Mutating a minibinder against LSm3

The starting design is a 77-residue minibinder that lays its second helix and second strand against the U6 snRNA-associated Sm-like protein LSm3 of Jimgerdemannia flammicorona.

Target: MSDVVPAPTTAVPAPAPETNAVEEPLDLVRLSLDERIYVKLRGDRELRGKLHAYDGHLNMVLGDVEETITVVDINEETYEEVIRTVKRNSEMLFVRGDGVILVSPPSRA

Starting binder: GRRTMTAAQLERRLREVEAHAKPSPYAAYVIASLRLMVAVAKKYGKPIVIEGPPEFFGSDNFDLEPDPDFPFPPAPQ

This is the structural model for those sequences.
Amino acid sequence: MSDVVPAPTTAVPAPAPETNAVEEPLDLVRLSLDERIYVKLRGDRELRGKLHAYDGHLNMVLGDVEETITVVDINEETYEEVIRTVKRNSEMLFVRGDGVILVSPPSRA
Amino acid sequence: GRRTMTAAQLERRLREVEAHAKPSPYAAYVIASLRLMVAVAKKYGKPIVIEGPPEFFGSDNFDLEPDPDFPFPPAPQ
């Protein structure tokens, strides 16, 4: 009797080493498929959203995205920085891999 | 700034780029991006919001060149 259900026991890899491991953003992204992730982009932009797909260039499509954009202005009278944030939501957002600084998986719940 | 494209619009753009853009590492990057977006838009039945230069959503310019403000990543080795 052969019950051949290929189990999704493809090994759960040992927990990835922390930040020491590294600079392997594709490994982190692969492990985060279908989970919410944090993405830091160039231009003082951050995203949180569910990772629907990615490719080897770090291009990604995220769902249910919250984007936070930080704008820094200078008060011309005092020369102090004025910091404000803008938030946007998108149902489905394409993210260019060439703009990605950091990808972080969510805290596990 | 951003544009929203349906799966049909993304497919049309993909075919235009595949048909007209000169082969280059950047053109391959754009094509890979469009293929990714088409697959996801079809799978979820939803349009995708895109930020970036016009080559992703519609342009008569098919001399695809990296944007100096968005450095082109190297092709995967």

The binder's Val49 pairs backbone to backbone with the target's Met92 and Phe94, and binder residues Met37, Ile48, Ile50 and Phe56 gather around that phenylalanine. All structures and outcomes here are inferred from a computer model, and none is measured. Each variant mutates the template, the best binder so far, and is compared with it.

1. What do K46M and P47W do? Prediction: Computed binding goes down sharply. In this binder loop, Met46 keeps the lysine's contact with the target's Met92 and adds its Glu91, while Trp47, like the proline, only grazes Met92. These contacts do not explain the drop.

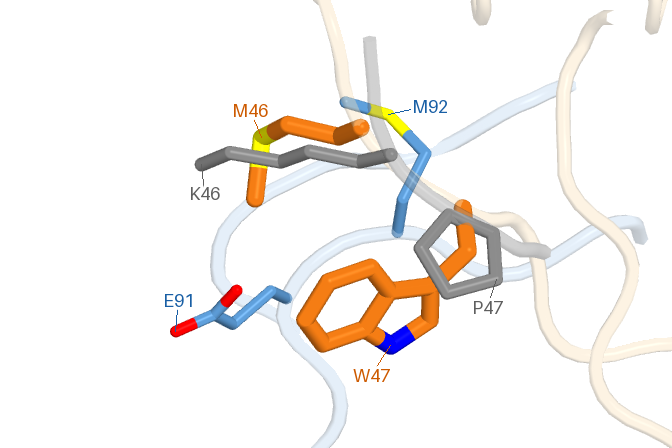
K46M and P47W beside target Glu91 and Met92, with old side chains gray, new ones orange and target residues blue. Each close-up shows one of several predicted models, with close polar atoms joined by dashes; only those that persist from model to model count as bonds in the text.

2. How do R2K and V49R fare? Prediction: Computed binding holds level, and the template stays. Lys2 loses the salt bridge to target Glu67 and the hydrogen bond to target Ser90. Arg49 picks up both while keeping the strand pairing, so the changes may cancel.

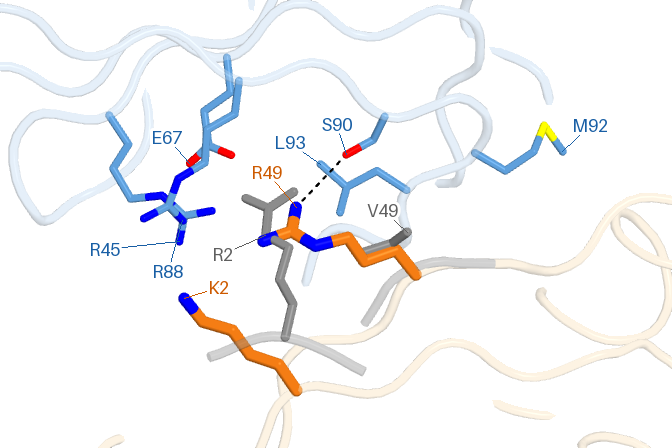
V49R and R2K near target Glu67, Arg88 and Ser90.

3. What follows from E51L and F56D? Prediction: Computed binding goes up, making this the template. Glu51 forms salt bridges with target Arg45 and Arg88 but sits near the like-charged Glu67. Leu51 instead rests on target Leu93 and makes a backbone hydrogen bond to Phe94, plausibly extending the strand pairing. Asp56 trades contact with Phe94 for a salt bridge to target Arg96, which the binder's Tyr26 now also engages. Either mutation could be responsible.

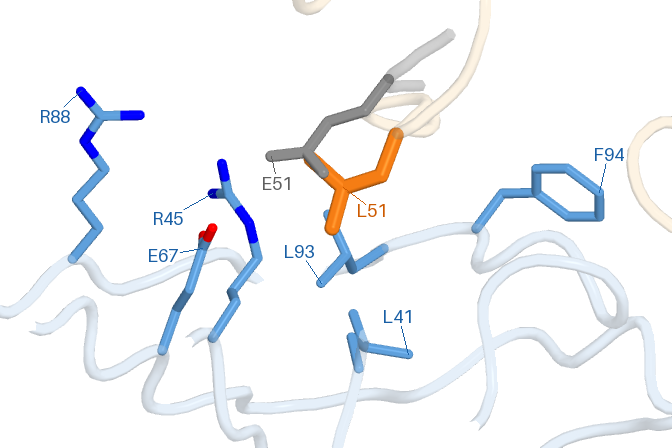
E51L among target Arg45, Glu67, Arg88, Leu93 and Phe94.

4. What about Y44R with I48L? Prediction: Computed binding goes down. On the second helix, Tyr44 stacks against and hydrogen-bonds to target His52, whereas Arg44 keeps only the contact with target Met92. On the strand, Leu48 still touches target Phe94 but leaves Met92. Both losses may loosen this patch.

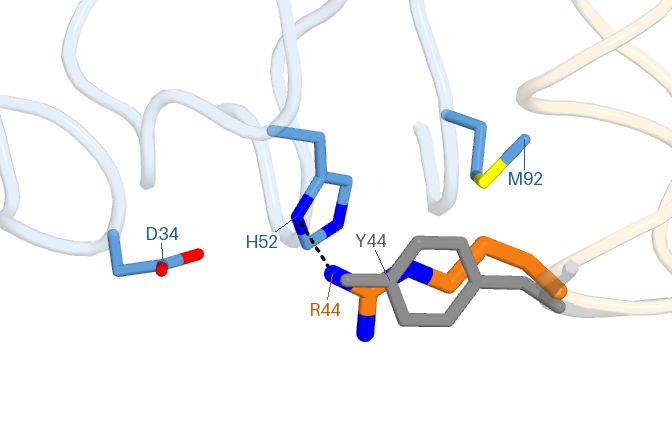
Y44R near target Asp34, His52 and Met92.

5. How does the template respond to P47S and L51F? Prediction: With this pair, computed binding falls. Ser47 stays at the fringe of the interface. Phe51 reaches target Leu41 and Arg45 as well as Leu93, but loses the backbone hydrogen bond to Phe94, perhaps because the larger ring displaces the chain.

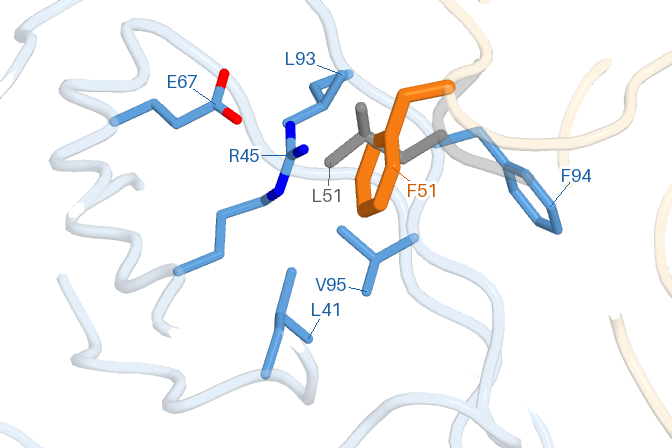
L51F among target Leu41, Arg45, Leu93 and Phe94.

6. What happens with M37Y, D67E and Q77W? Prediction: Computed binding drops steeply, and the model cannot place the binder reliably. In the template, only Met37 of these has a steady target contact, with Phe94. Tyrosine may crowd that site, but an uncertain pose cannot confirm it.

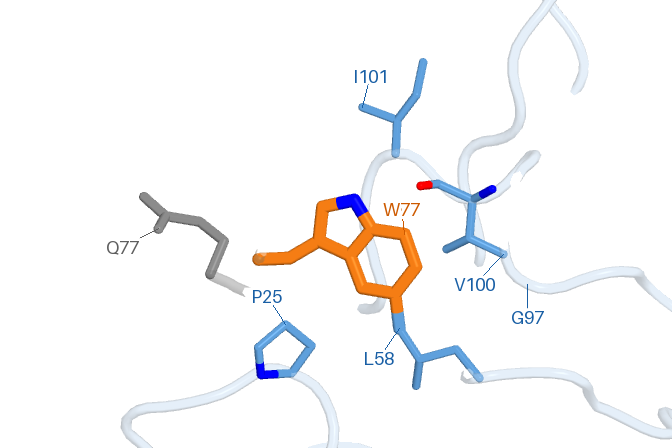
Q77W with target Pro25, Leu58, Gly97, Val100 and Ile101.

7. What do Y29R, S33M and P76D bring? Prediction: Computed binding rises, and all three enter the template. On the second helix, Arg29 retains contact with target His57 but gives up the tyrosine's hydrogen bonds to Asn59 and the backbone of Gly97 and Asp98. Met33 spans target Asn59 and Phe94, offering more nonpolar surface than serine. In the binder's tail, Asp76 gains a salt bridge to target Arg88. Their separate contributions are unknown.

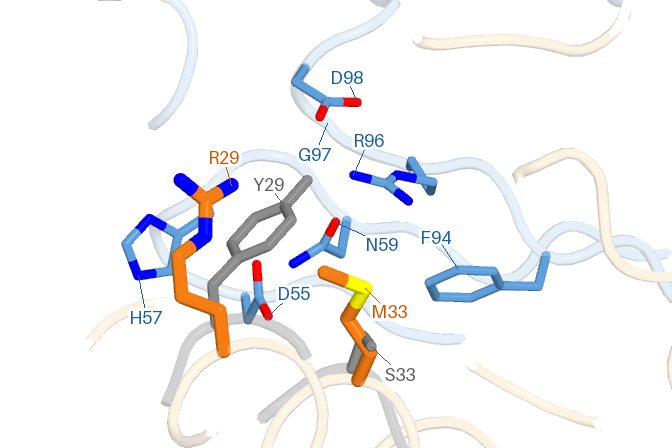
Y29R and S33M near target His57, Asn59 and Phe94.

8. What is the effect of R2K with M37A? Prediction: A large fall in computed binding follows. Lys2 preserves the salt bridge to target Glu67. Ala37 still touches target Phe94, but a methyl group covers much less of a ring than methionine does, making it the likelier cause.

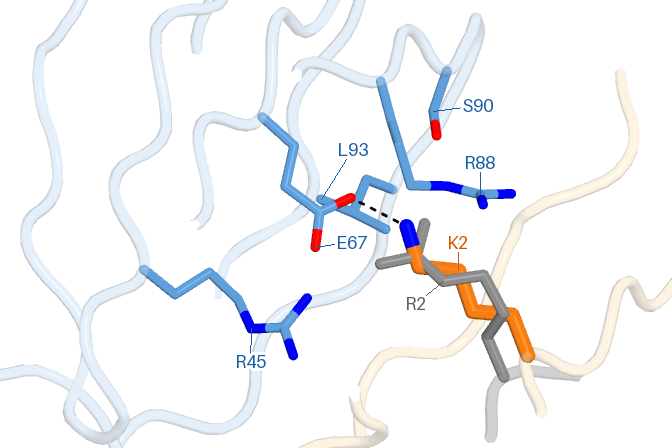
R2K near target Arg45, Glu67 and Arg88.

9. And M37A with P73R? Prediction: Computed binding goes down. Ala37 again touches target Phe94, while the binder's Met33 loses target Asn59 and its Val40 loses target His52 and Met92. Arg73 finds no steady partner where proline brushed target Arg45. The shared alanine suggests that the helix needs bulk at 37.

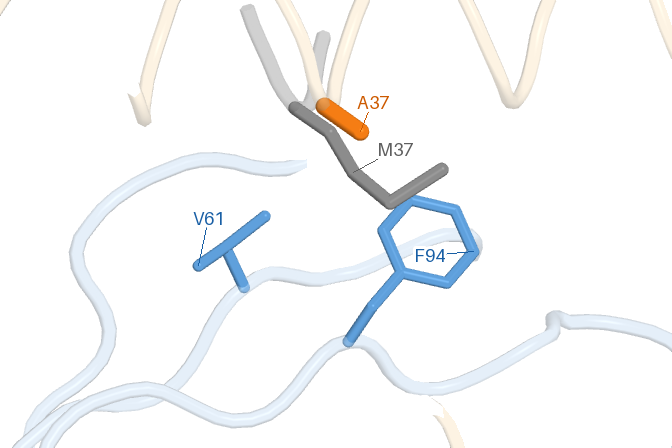
M37A beside target Val61 and Phe94.

10. What comes of R2K and P54G? Prediction: Computed binding is essentially unchanged, so neither is kept. Lys2 still pairs with target Glu67, and loop position 54 has no steady contact before or after. This tolerance of lysine points further toward M37A in variant 8.

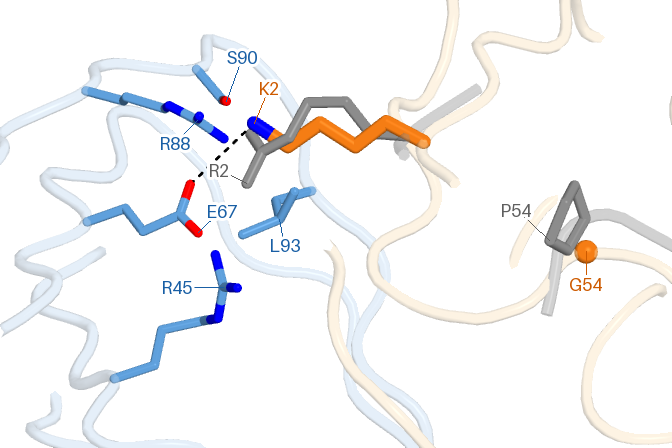
R2K and P54G, with target Arg45, Glu67 and Arg88.

11. What does E18R do alone? Prediction: Computed binding goes up, and Arg18 joins the template. Neither side chain at this first-helix position touches the target steadily, so contacts offer no explanation. The charge reversal might act through the binder's own fold or longer-range electrostatics.

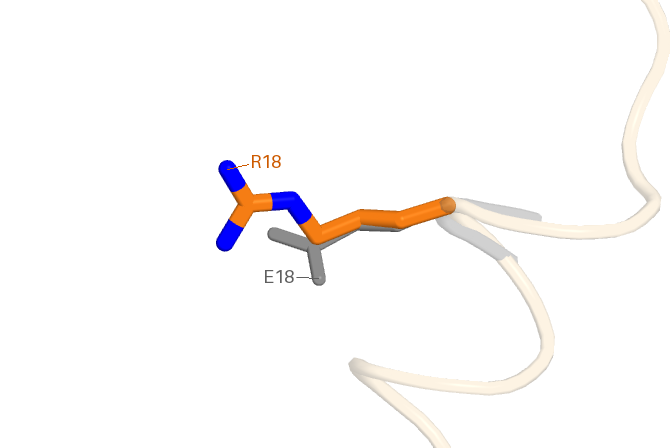
E18R, with no target residue close enough to be drawn.

12. How do F70D and F72E play out? Prediction: They lower computed binding. Asp70 gains a salt bridge to target Arg42, but Glu72 abandons the phenylalanine's seat on target Leu41 and Gly99. Nearby, the binder's Pro73 and Ala75 lose target Arg45 and Ile69 respectively, suggesting that the ring anchors the tail.

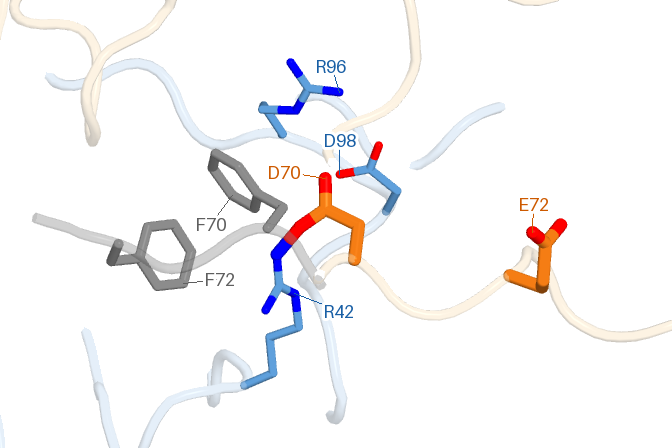
F72E and F70D near target Arg42, Arg96 and Asp98, with the old binder overlaid on the new pose.

13. What results from I50M, L51I and D56A? Prediction: Computed binding goes far down. Met50 stays on target Phe94. Ile51, branched close to its backbone, keeps target Leu93 but loses Arg45 and the hydrogen bond to Phe94. Ala56 replaces the salt bridge to target Arg96 with a backbone hydrogen bond, and the binder's Tyr26 loses its bond to that arginine. Several of these losses probably contribute.

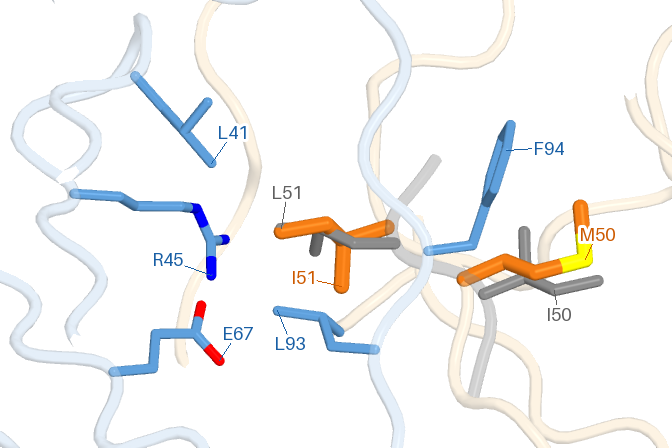
L51I and I50M near target Arg45, Leu93 and Phe94.

14. What about R29Y, M33A and L51E? Prediction: Down goes computed binding, by a wide margin. Tyr29 recovers its hydrogen bonds and Glu51 its salt bridges. However, Ala33 leaves target Asn59, and Glu51 gives up target Leu93 and the backbone bond to Phe94 while again approaching Glu67. The restored polar contacts apparently cannot compensate.

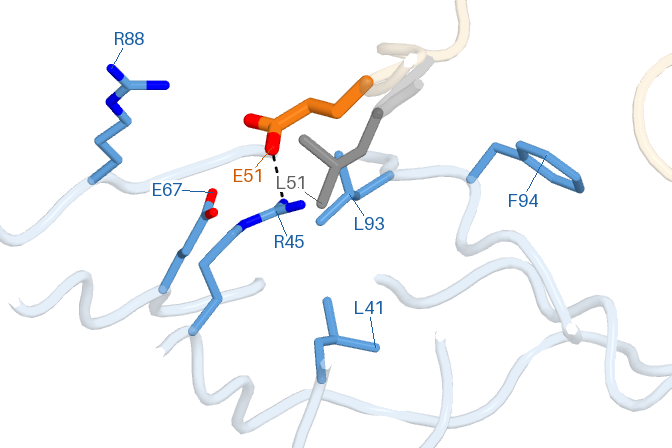
L51E among target Arg45, Glu67, Arg88 and Leu93.

15. How do Y26F, M37L and Y44F compare? Prediction: Computed binding falls heavily. Without their hydroxyls, Phe26 and Phe44 lose hydrogen bonds to target Arg96 and His52 respectively, and Phe26 hardly reaches the arginine. Leu37 still meets target Phe94, though with a different shape. The missing bonds are plausible causes, but no mutation is isolated.

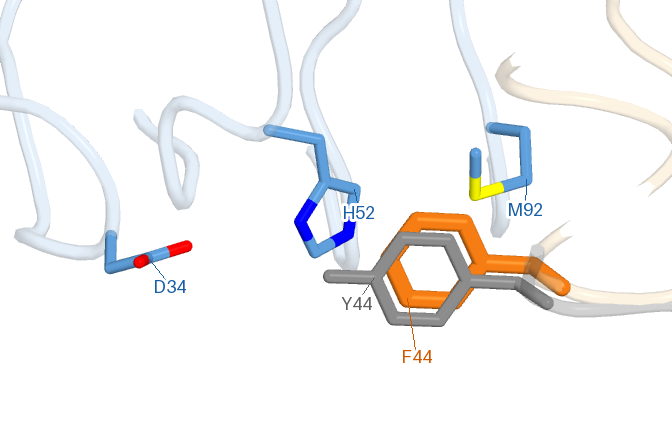
Y44F near target Asp34, His52 and Met92.

16. What does Y44D do alone? Prediction: Computed binding goes down. The short, charged aspartate still touches target Met92 but neither covers nor hydrogen-bonds to His52. Arginine and phenylalanine also lose that bond, consistent with tyrosine's length and hydroxyl suiting this site.

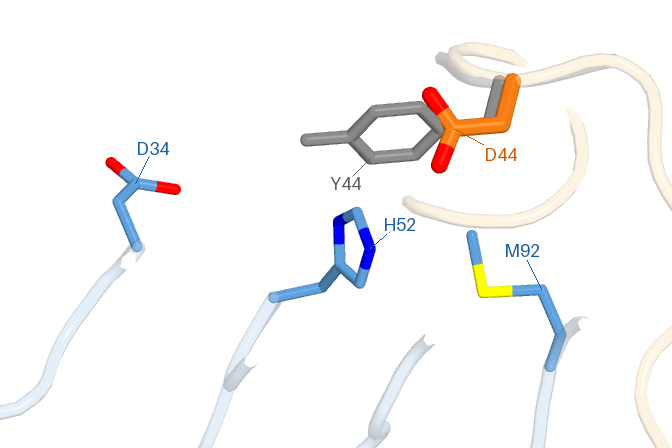
Y44D near target Asp34, His52 and Met92.

The best design overall is variant 11, carrying E18R, Y29R, S33M, E51L, F56D and P76D. Its computed binding is far above the starting design's, and its modelled interface is confident.

Final binder: GRRTMTAAQLERRLREVRAHAKPSPYAARVIAMLRLMVAVAKKYGKPIVILGPPEDFGSDNFDLEPDPDFPFPPADQ

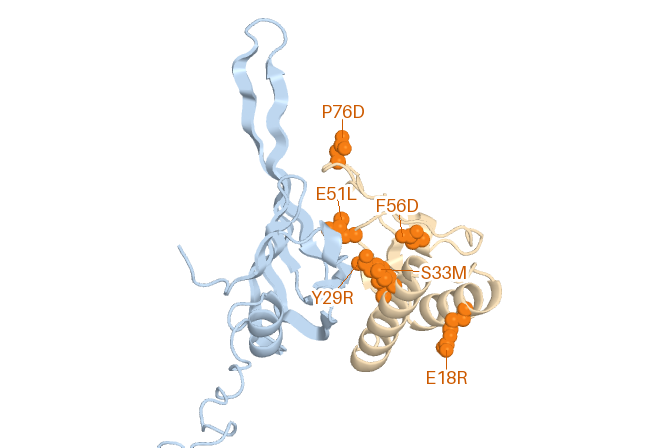
The final complex, with the target pale blue, the binder pale orange and side chains that differ from the start as orange spheres.

The predictions favor a binder that pairs with the target's Met92 to Phe94 strand through the backbones of Val49 and Leu51, and surrounds Phe94 with nonpolar side chains: Met33, Met37, Ile48 and Ile50. The binder's Leu36 and Val40 cover the neighboring surface around target Val61, though neither is varied here.

At the edges, they favor the binder's Tyr44 against target His52, Tyr26 and Asp56 against target Arg96, and Phe72 against target Leu41. Arg18 helps for reasons the contacts leave open, and position 2 accepts arginine or lysine. The predictions argue against shrinking Met37, removing the hydroxyls at 26 and 44, putting phenylalanine, isoleucine or glutamate at 51, and trading nonpolar packing at 72 for charge. Most of these preferences rest on combined mutations, with only those at 18 and 44 tested singly.